Substitutions in a minibinder against UPF0237 protein HMPREF1862_00231

The target is UPF0237 protein HMPREF1862_00231, from Varibaculum.

Target sequence: MKKPGSRNREIAGKERKLKHVKAIMTVTGIDHTGIIAAVSQALAQNQVNITNVSQTLMDEYFTMIMQLEFDENQIGLAQVQVAMAPVEEAERLVIKVQAEELFNAMHKL

Starting minibinder, the first baseline: SKPYSPSEIERILEKFQNAIVEKVEKFARNGFSINDEFEPLILDTLSEAAELLKRRHPDSFTPETQRFYDSQVRKLEEVLIEAAEERKKLNQ

In silico complex, binder last:
């Protein structure tokens, strides 16, 4: 016989699939082989989708601006920044990220 | 390995600023919110490039190069203000 009271878990799963956050990430540093691969791999490992990329390379100087999408129920903005920290250190980059969700929180106040 | 001239530094900064402006304008046209929280992020992209150039070519960052950089920052700030104004119109 099944125990009573074990019914409340299915609704949370549906809402998680519907919460995609848009964000902008910037990458700056000295160019070298594998920057884009390292950044993209870390994003993919954290279930962050890259929807647009614009890079500029002038001689050895590199900048990149990316548009990201991710499920807030899977990873939050702060955790995306933390996930990029090993990439920043290993590749000697400055990586910063900001999400549109911050605007929504301010708007509700 | 050879040092960049001040004019080479300015050209690199201008190219980066132009690329950033194009991306911001594309975001604004596509309805992505450009707001006060994004402005520091976007400006920092240009400032980090300038700091890298300054560290690697310290003798080439003259007062004239600094004034040029400041003008690029102001142009980018104007674009960000316009993008934020376009967002407000879409939210009416």

Everything below, structures and binding effects alike, comes from computational prediction; nothing was measured in a laboratory.

1. What happens when the baseline takes two substitutions, I20K in helix 1 and L53V in helix 2?
Result: The pair is predicted to be strongly damaging, and the baseline stays. In the baseline, I20 rests against the target's I65 and L53 against its Y61. The model places the candidate too uncertainly for new contacts to be read. A charged lysine probably suits I65 poorly, but the two effects cannot be separated.

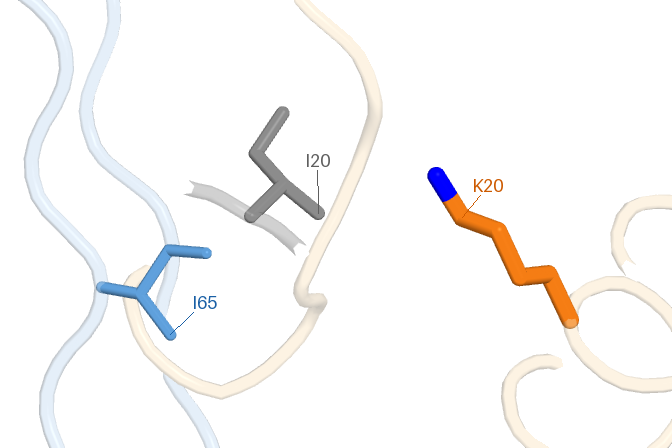
Close-up of I20K near the target's I65, laid onto the earlier design's pose, with the old side chain gray, the new one orange and the target blue. These views use one predicted model apiece and draw its polar contacts as dashes; some don't hold up in repeat predictions, and the text doesn't count them.

2. Can F38 become leucine while L53 becomes phenylalanine (F38L and L53F, both in helix 2)?
Result: This candidate is predicted to be heavily damaging, so neither substitution is kept. F38 normally covers the target's I24, Q98, A99 and E100, while L53 meets Y61. No dependable arrangement emerges for the new side chains. Leucine lacks the aromatic ring of F38, a plausible loss, though L53F may share the blame.

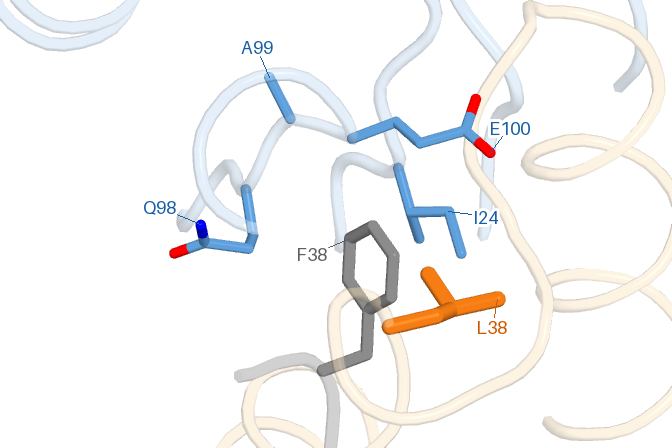
Close-up of F38L, laid onto the earlier design's pose, with the target's I24, Q98, A99 and E100.

3. How does the baseline respond to K15H, a single substitution in helix 1?
Result: It is predicted to be tolerated, with essentially no change, and the baseline is retained. K15 lies against the target's M58; H15 keeps that contact and adds T56. The extra contact brings no predicted gain, and the contacts alone do not say why.

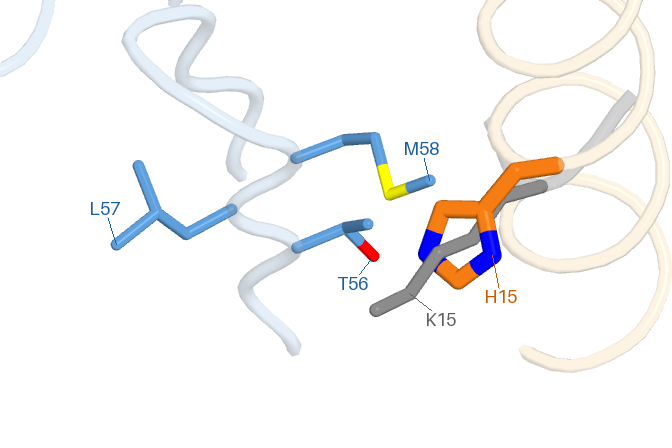
Close-up of K15H with the target's T56, L57 and M58.

4. What if helix 2 takes both E48G and R56Q?
Result: Together they are predicted to be damaging, and the baseline is unchanged. E48 touches the target's T28 and V94. R56 packs against I30 and Y61 and forms a salt bridge with E60. The candidate's own contacts are too uncertain to interpret. Neutral glutamine cannot keep a salt bridge, which may contribute, but E48G is not ruled out as the cause.

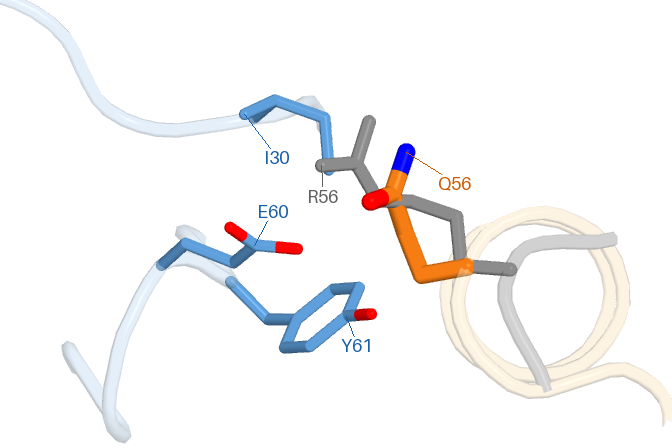
Close-up of R56Q, laid onto the earlier design's pose, with the target's I30, E60 and Y61.

5. Does F27H in helix 1, combined with R87N in helix 3, suit the target?
Result: The combination is predicted to be damaging; both positions revert. F27 sits on the target's I24, I65 and Q67, whereas R87 has no steady contact with the target. The new complex is not modelled with confidence. Histidine is more polar than phenylalanine, which is a likely handicap beside I24 and I65, although the pair was tested only together.

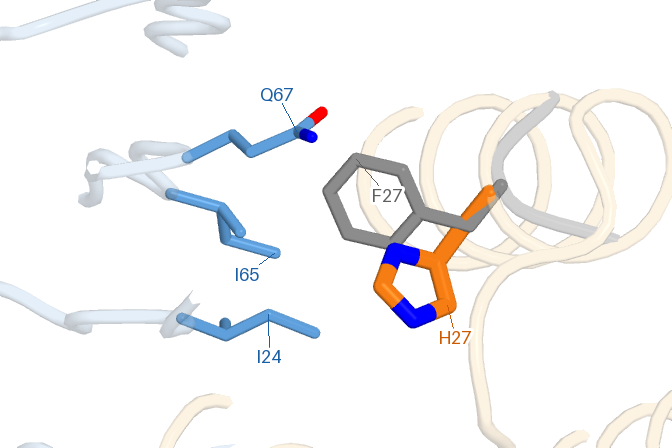
Close-up of F27H, laid onto the earlier design's pose, with the target's I24, I65 and Q67.

6. Is a large aromatic useful at position 37 of helix 2, through E37W?
Result: The substitution is predicted to be tolerated, neither better nor worse overall, and it is not carried forward. E37 makes only marginal contact with the target's Q98, while W37 reaches I24, E100 and F103. Elsewhere, K23 loses its hydrogen bond to N52, and F38 loses its contacts with Q98 and A99. These losses may offset what tryptophan's larger surface gains.

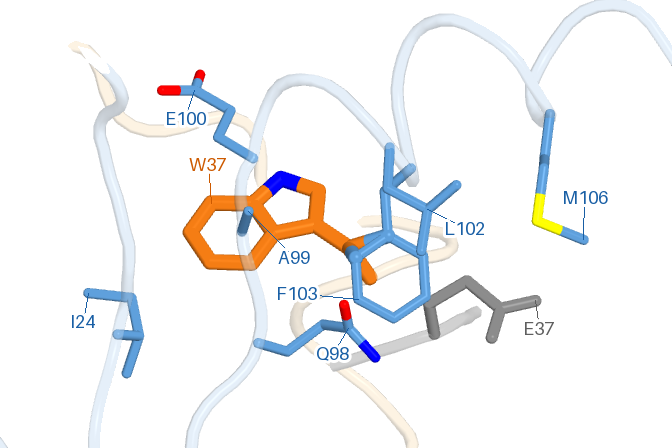
Close-up of E37W with the target's I24, Q98, A99, E100, L102, F103 and M106.

7. What do F16H in helix 1 and T45F in helix 2 do together?
Result: The pair is predicted to be advantageous, and this candidate becomes the baseline with both substitutions. F16 touches the target's T56, M58, Y61 and T63; H16 keeps only M58 and T63. T45 has only slight contact with T26, T28 and T63, while F45 packs against T26, T63, M64 and I65. F32 also gains E100 but loses A23, and F38 loses Q98 and A99. The larger hydrophobic side chain at 45 is a plausible source of the gain, but the trial does not isolate it from F16H.

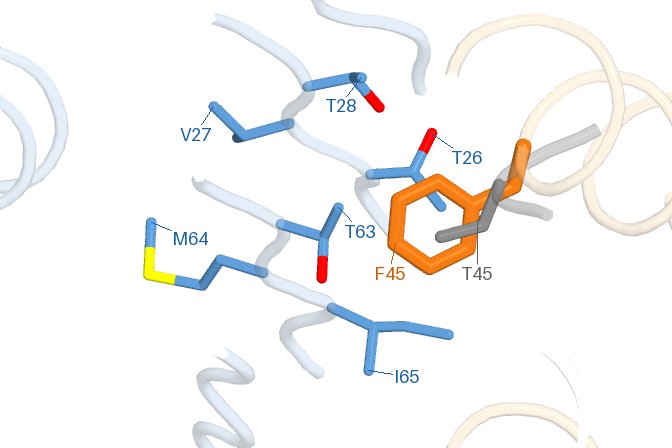
Close-up of T45F with the target's T26, V27, T28, T63, M64 and I65.

8. Can the new baseline accept A19H in helix 1 with R87F in helix 3?
Result: It is predicted to be damaging to make both changes, and they are dropped. A19 only brushes the target's T56. H19 packs there and hydrogen-bonds to S54 and T56, while F87, replacing an arginine without steady contact, meets F103. More contacts accompany a poorer prediction, and the contacts do not explain it.

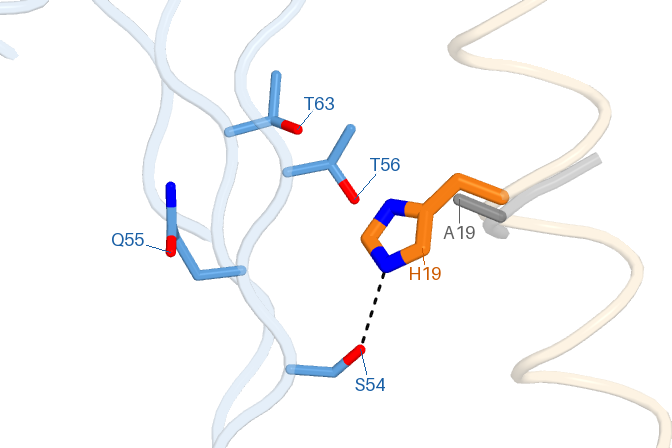
Close-up of A19H with the target's S54, Q55, T56 and T63.

9. How do F32D, in a loop, and I42H, in helix 2, fare as a pair?
Result: A large damaging effect is predicted, leaving the baseline as it was. F32 packs against the target's I24 and E100, and I42 lightly touches I65. The model does not settle on a reliable complex for the candidate. Aspartate's negative charge is probably unwelcome beside the acidic E100, but I42H could also matter.

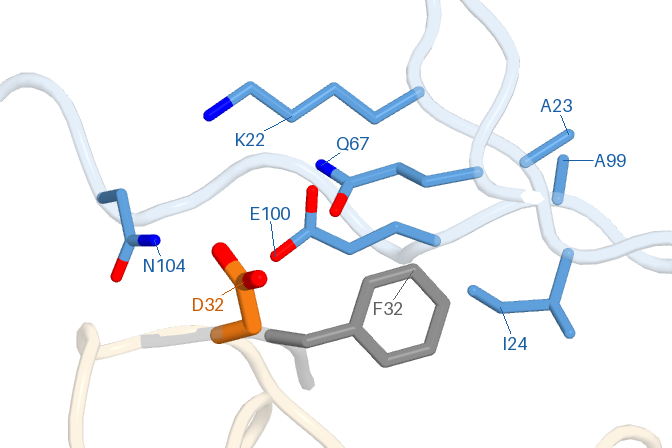
Close-up of F32D, laid onto the earlier design's pose, with the target's K22, A23, I24, Q67, A99, E100 and N104.

10. Does K23 in helix 1 need its polar, charged end, or will leucine do (K23L)?
Result: This single substitution is predicted to be severely damaging, and K23 stays. K23 hydrogen-bonds to the target's N52 and packs against S54 and I65. Leucine's placement is uncertain, but its side chain cannot form a hydrogen bond, so losing the N52 interaction is a likely part of the cost.

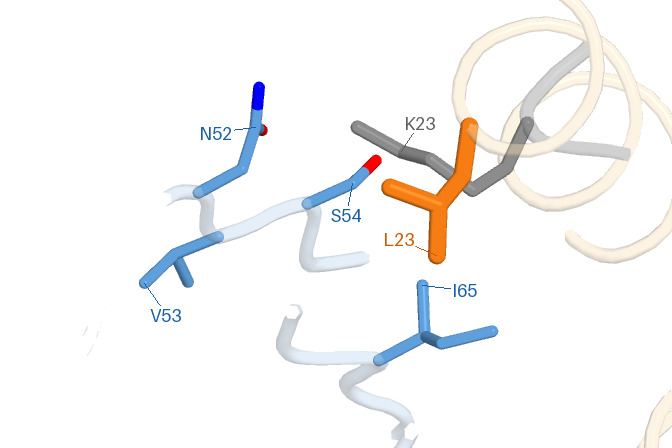
Close-up of K23L with the target's N52, V53, S54 and I65.

11. What does adding a single hydroxyl group do at position 45 of helix 2, as F45Y?
Result: The substitution is predicted to be damaging, so F45 remains. Y45 retains every contact of F45, with the target's T26, T63, M64 and I65, and adds a hydrogen bond to the backbone of M64. The contact list therefore gives no reason for the loss. Tyrosine's greater polarity in a partly hydrophobic setting is one possible cost.

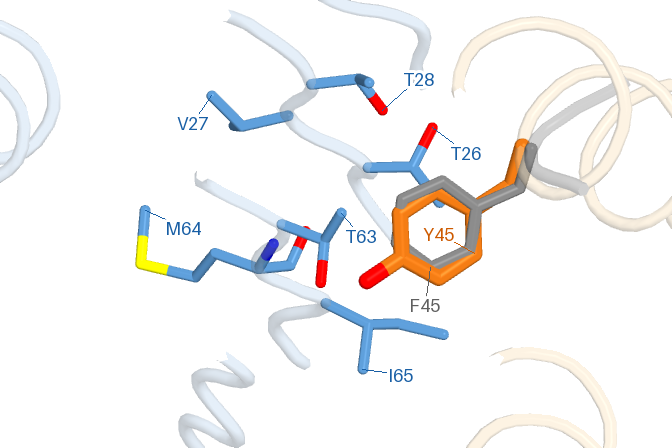
Close-up of F45Y with the target's T26, V27, T28, T63, M64 and I65.

12. Can a positive charge replace the aromatic ring at position 38 of helix 2, through F38R?
Result: The prediction is strongly damaging, and F38 is kept. In this baseline F38 packs against the target's I24. No trustworthy contacts are available for R38. A charged side chain is probably a poor partner for hydrophobic I24, and this time the substitution stands alone.

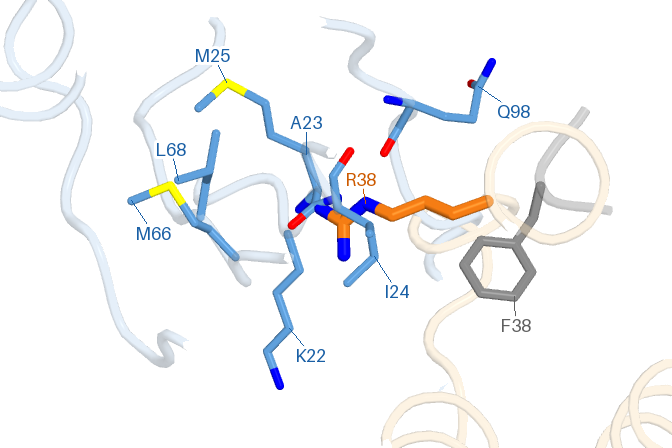
Close-up of F38R, laid onto the earlier design's pose, with the target's K22, A23, I24, M25, M66, L68 and Q98.

13. What does E48P do within helix 2?
Result: It is predicted to be very damaging, and the baseline keeps E48. That glutamate touches the target's T28 and V94 and forms a salt bridge with K96. The candidate's interface cannot be read with confidence. Proline is uncharged, so it cannot replace the salt bridge; it also tends to disrupt helices.

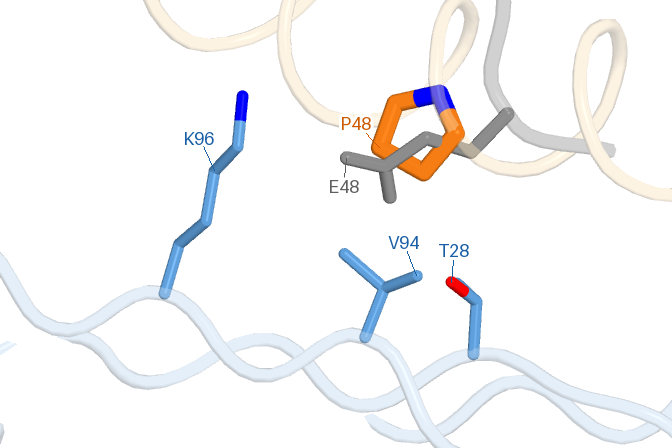
Close-up of E48P with the target's T28, V94 and K96.

14. Will a small polar residue serve at position 45, when F45T joins E25K from helix 1?
Result: The two substitutions are predicted to be damaging, and neither is adopted. F45 covers the target's T26, T63, M64 and I65, while E25 has no steady contact. The new contacts are unreliable. Threonine offers much less hydrophobic surface than phenylalanine, a likely drawback, though E25K is not excluded.

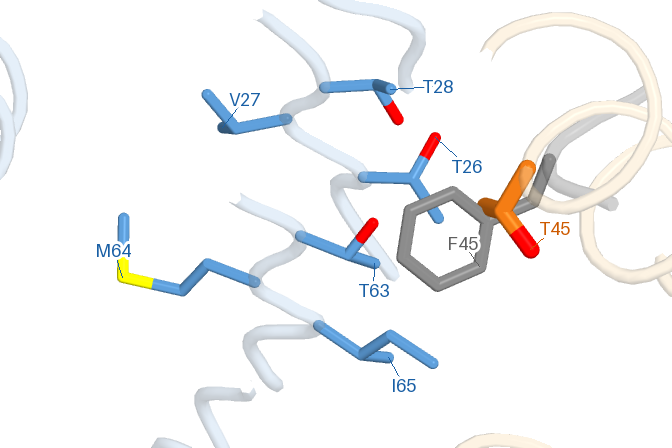
Close-up of F45T with the target's T26, V27, T28, T63, M64 and I65.

15. Might a flexible hydrophobic residue do better there, with F45M paired with R56S in helix 2?
Result: Far from it: the pair is predicted to be highly damaging, and the baseline holds. F45 has the contacts described above; R56 packs against the target's I30 and Y61 and pairs with E60. The modelled complex is not dependable. Serine has no charge with which to hold E60, which may hurt, but the share owed to F45M is unknown.

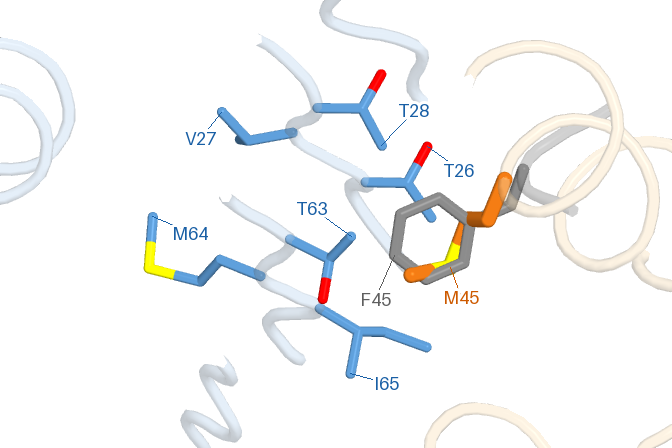
Close-up of F45M with the target's T26, V27, T28, T63, M64 and I65.

16. What follows from exchanging leucine for phenylalanine at position 41 of helix 2, as L41F?
Result: The substitution is predicted to be advantageous and is carried into a new baseline. L41 packs against the target's I24, T26 and K96; F41 keeps all three and adds V97 and Q98. E37 loses contact with Q98, and F45 with M64. The larger aromatic surface probably outweighs those losses.

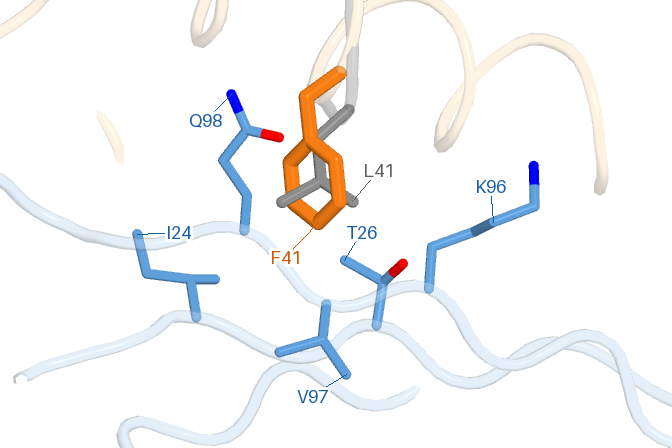
Close-up of L41F with the target's I24, T26, K96, V97 and Q98.

17. Can helix 1 take K23I and F27E together?
Result: This candidate is predicted to be profoundly damaging, and both residues revert. I23 packs against the target's S54 and I65 but lacks K23's hydrogen bond to N52. E27 barely meets I24 and Q67, where F27 packs firmly. The binder also shifts, and S33 gains E100. Losing both the polar link and an aromatic contact plausibly explains the result, without dividing the blame.

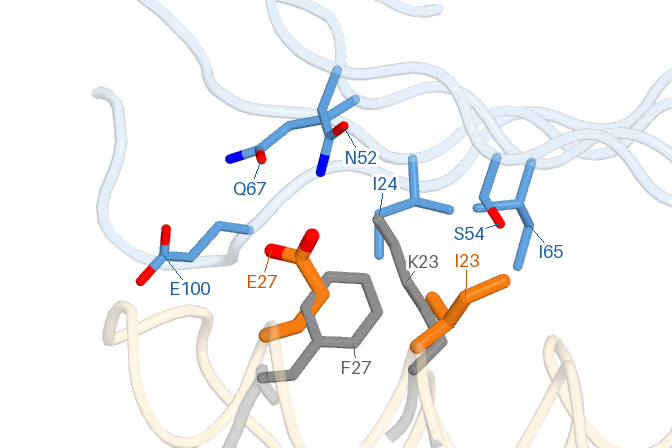
Close-up of K23I and F27E with the target's I24, N52, S54, I65, Q67 and E100.

18. What is the effect of A49L in helix 2 with K88A in helix 3?
Result: Together they are predicted to be advantageous, and both enter the baseline. A49 scarcely touches the target's T28, while L49 packs against Y61 and T63. Position 88 has no steady contact before or after. H16 gains T56, F62 and a hydrogen bond to the backbone of Y61, but loses M58; K15 loses its hydrogen bond to the backbone of L57. Leucine's added hydrophobic surface is the likelier contributor, though K88A was not tested separately.

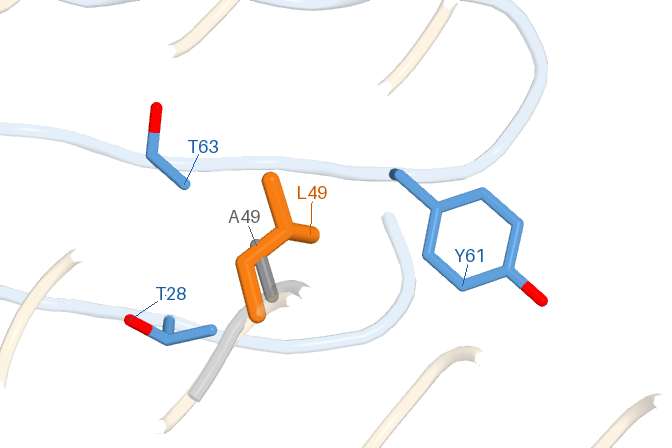
Close-up of A49L with the target's T28, Y61 and T63.

The last baseline is the best design overall, predicted to be far better than the start. It carries F16H, L41F, T45F, A49L and K88A.

Final design: SKPYSPSEIERILEKHQNAIVEKVEKFARNGFSINDEFEPFILDFLSELAELLKRRHPDSFTPETQRFYDSQVRKLEEVLIEAAEERAKLNQ

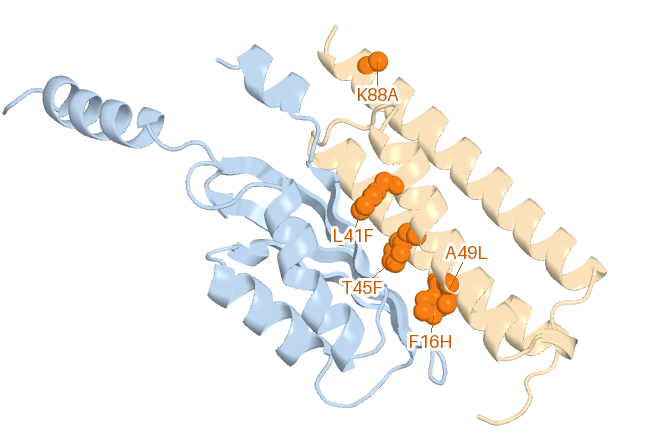
The whole final complex, with the target pale blue, the binder pale orange and the side chains that differ from the start as orange spheres.

What does this target want from a binder? The predictions favor a mostly hydrophobic face with well-placed charges. On helix 2, position 41 does better with phenylalanine than leucine, over I24, T26, K96, V97 and Q98. Phenylalanine also suits position 45: tyrosine alone is worse, and threonine and methionine fail in pairs. F38 should stay aromatic; arginine alone is strongly damaging, and leucine fails in a pair. Leucine at 49 looks helpful beside Y61 and T63, with K88A as a caveat.

Polar partners matter too. K23 should keep its hydrogen bond to N52, since leucine alone is severely damaging and isoleucine fails in a pair. E48 faces K96 with opposite charge, as does D44, which was never varied. R56 does the same for E60, though it was changed only in pairs. F27 and F32 look best left aromatic, again on paired evidence. Positions 15 and 37 are more forgiving in the single changes tried.

The predictions advise against charge beside I24, proline at position 48, and judging a substitution by its number of contacts alone.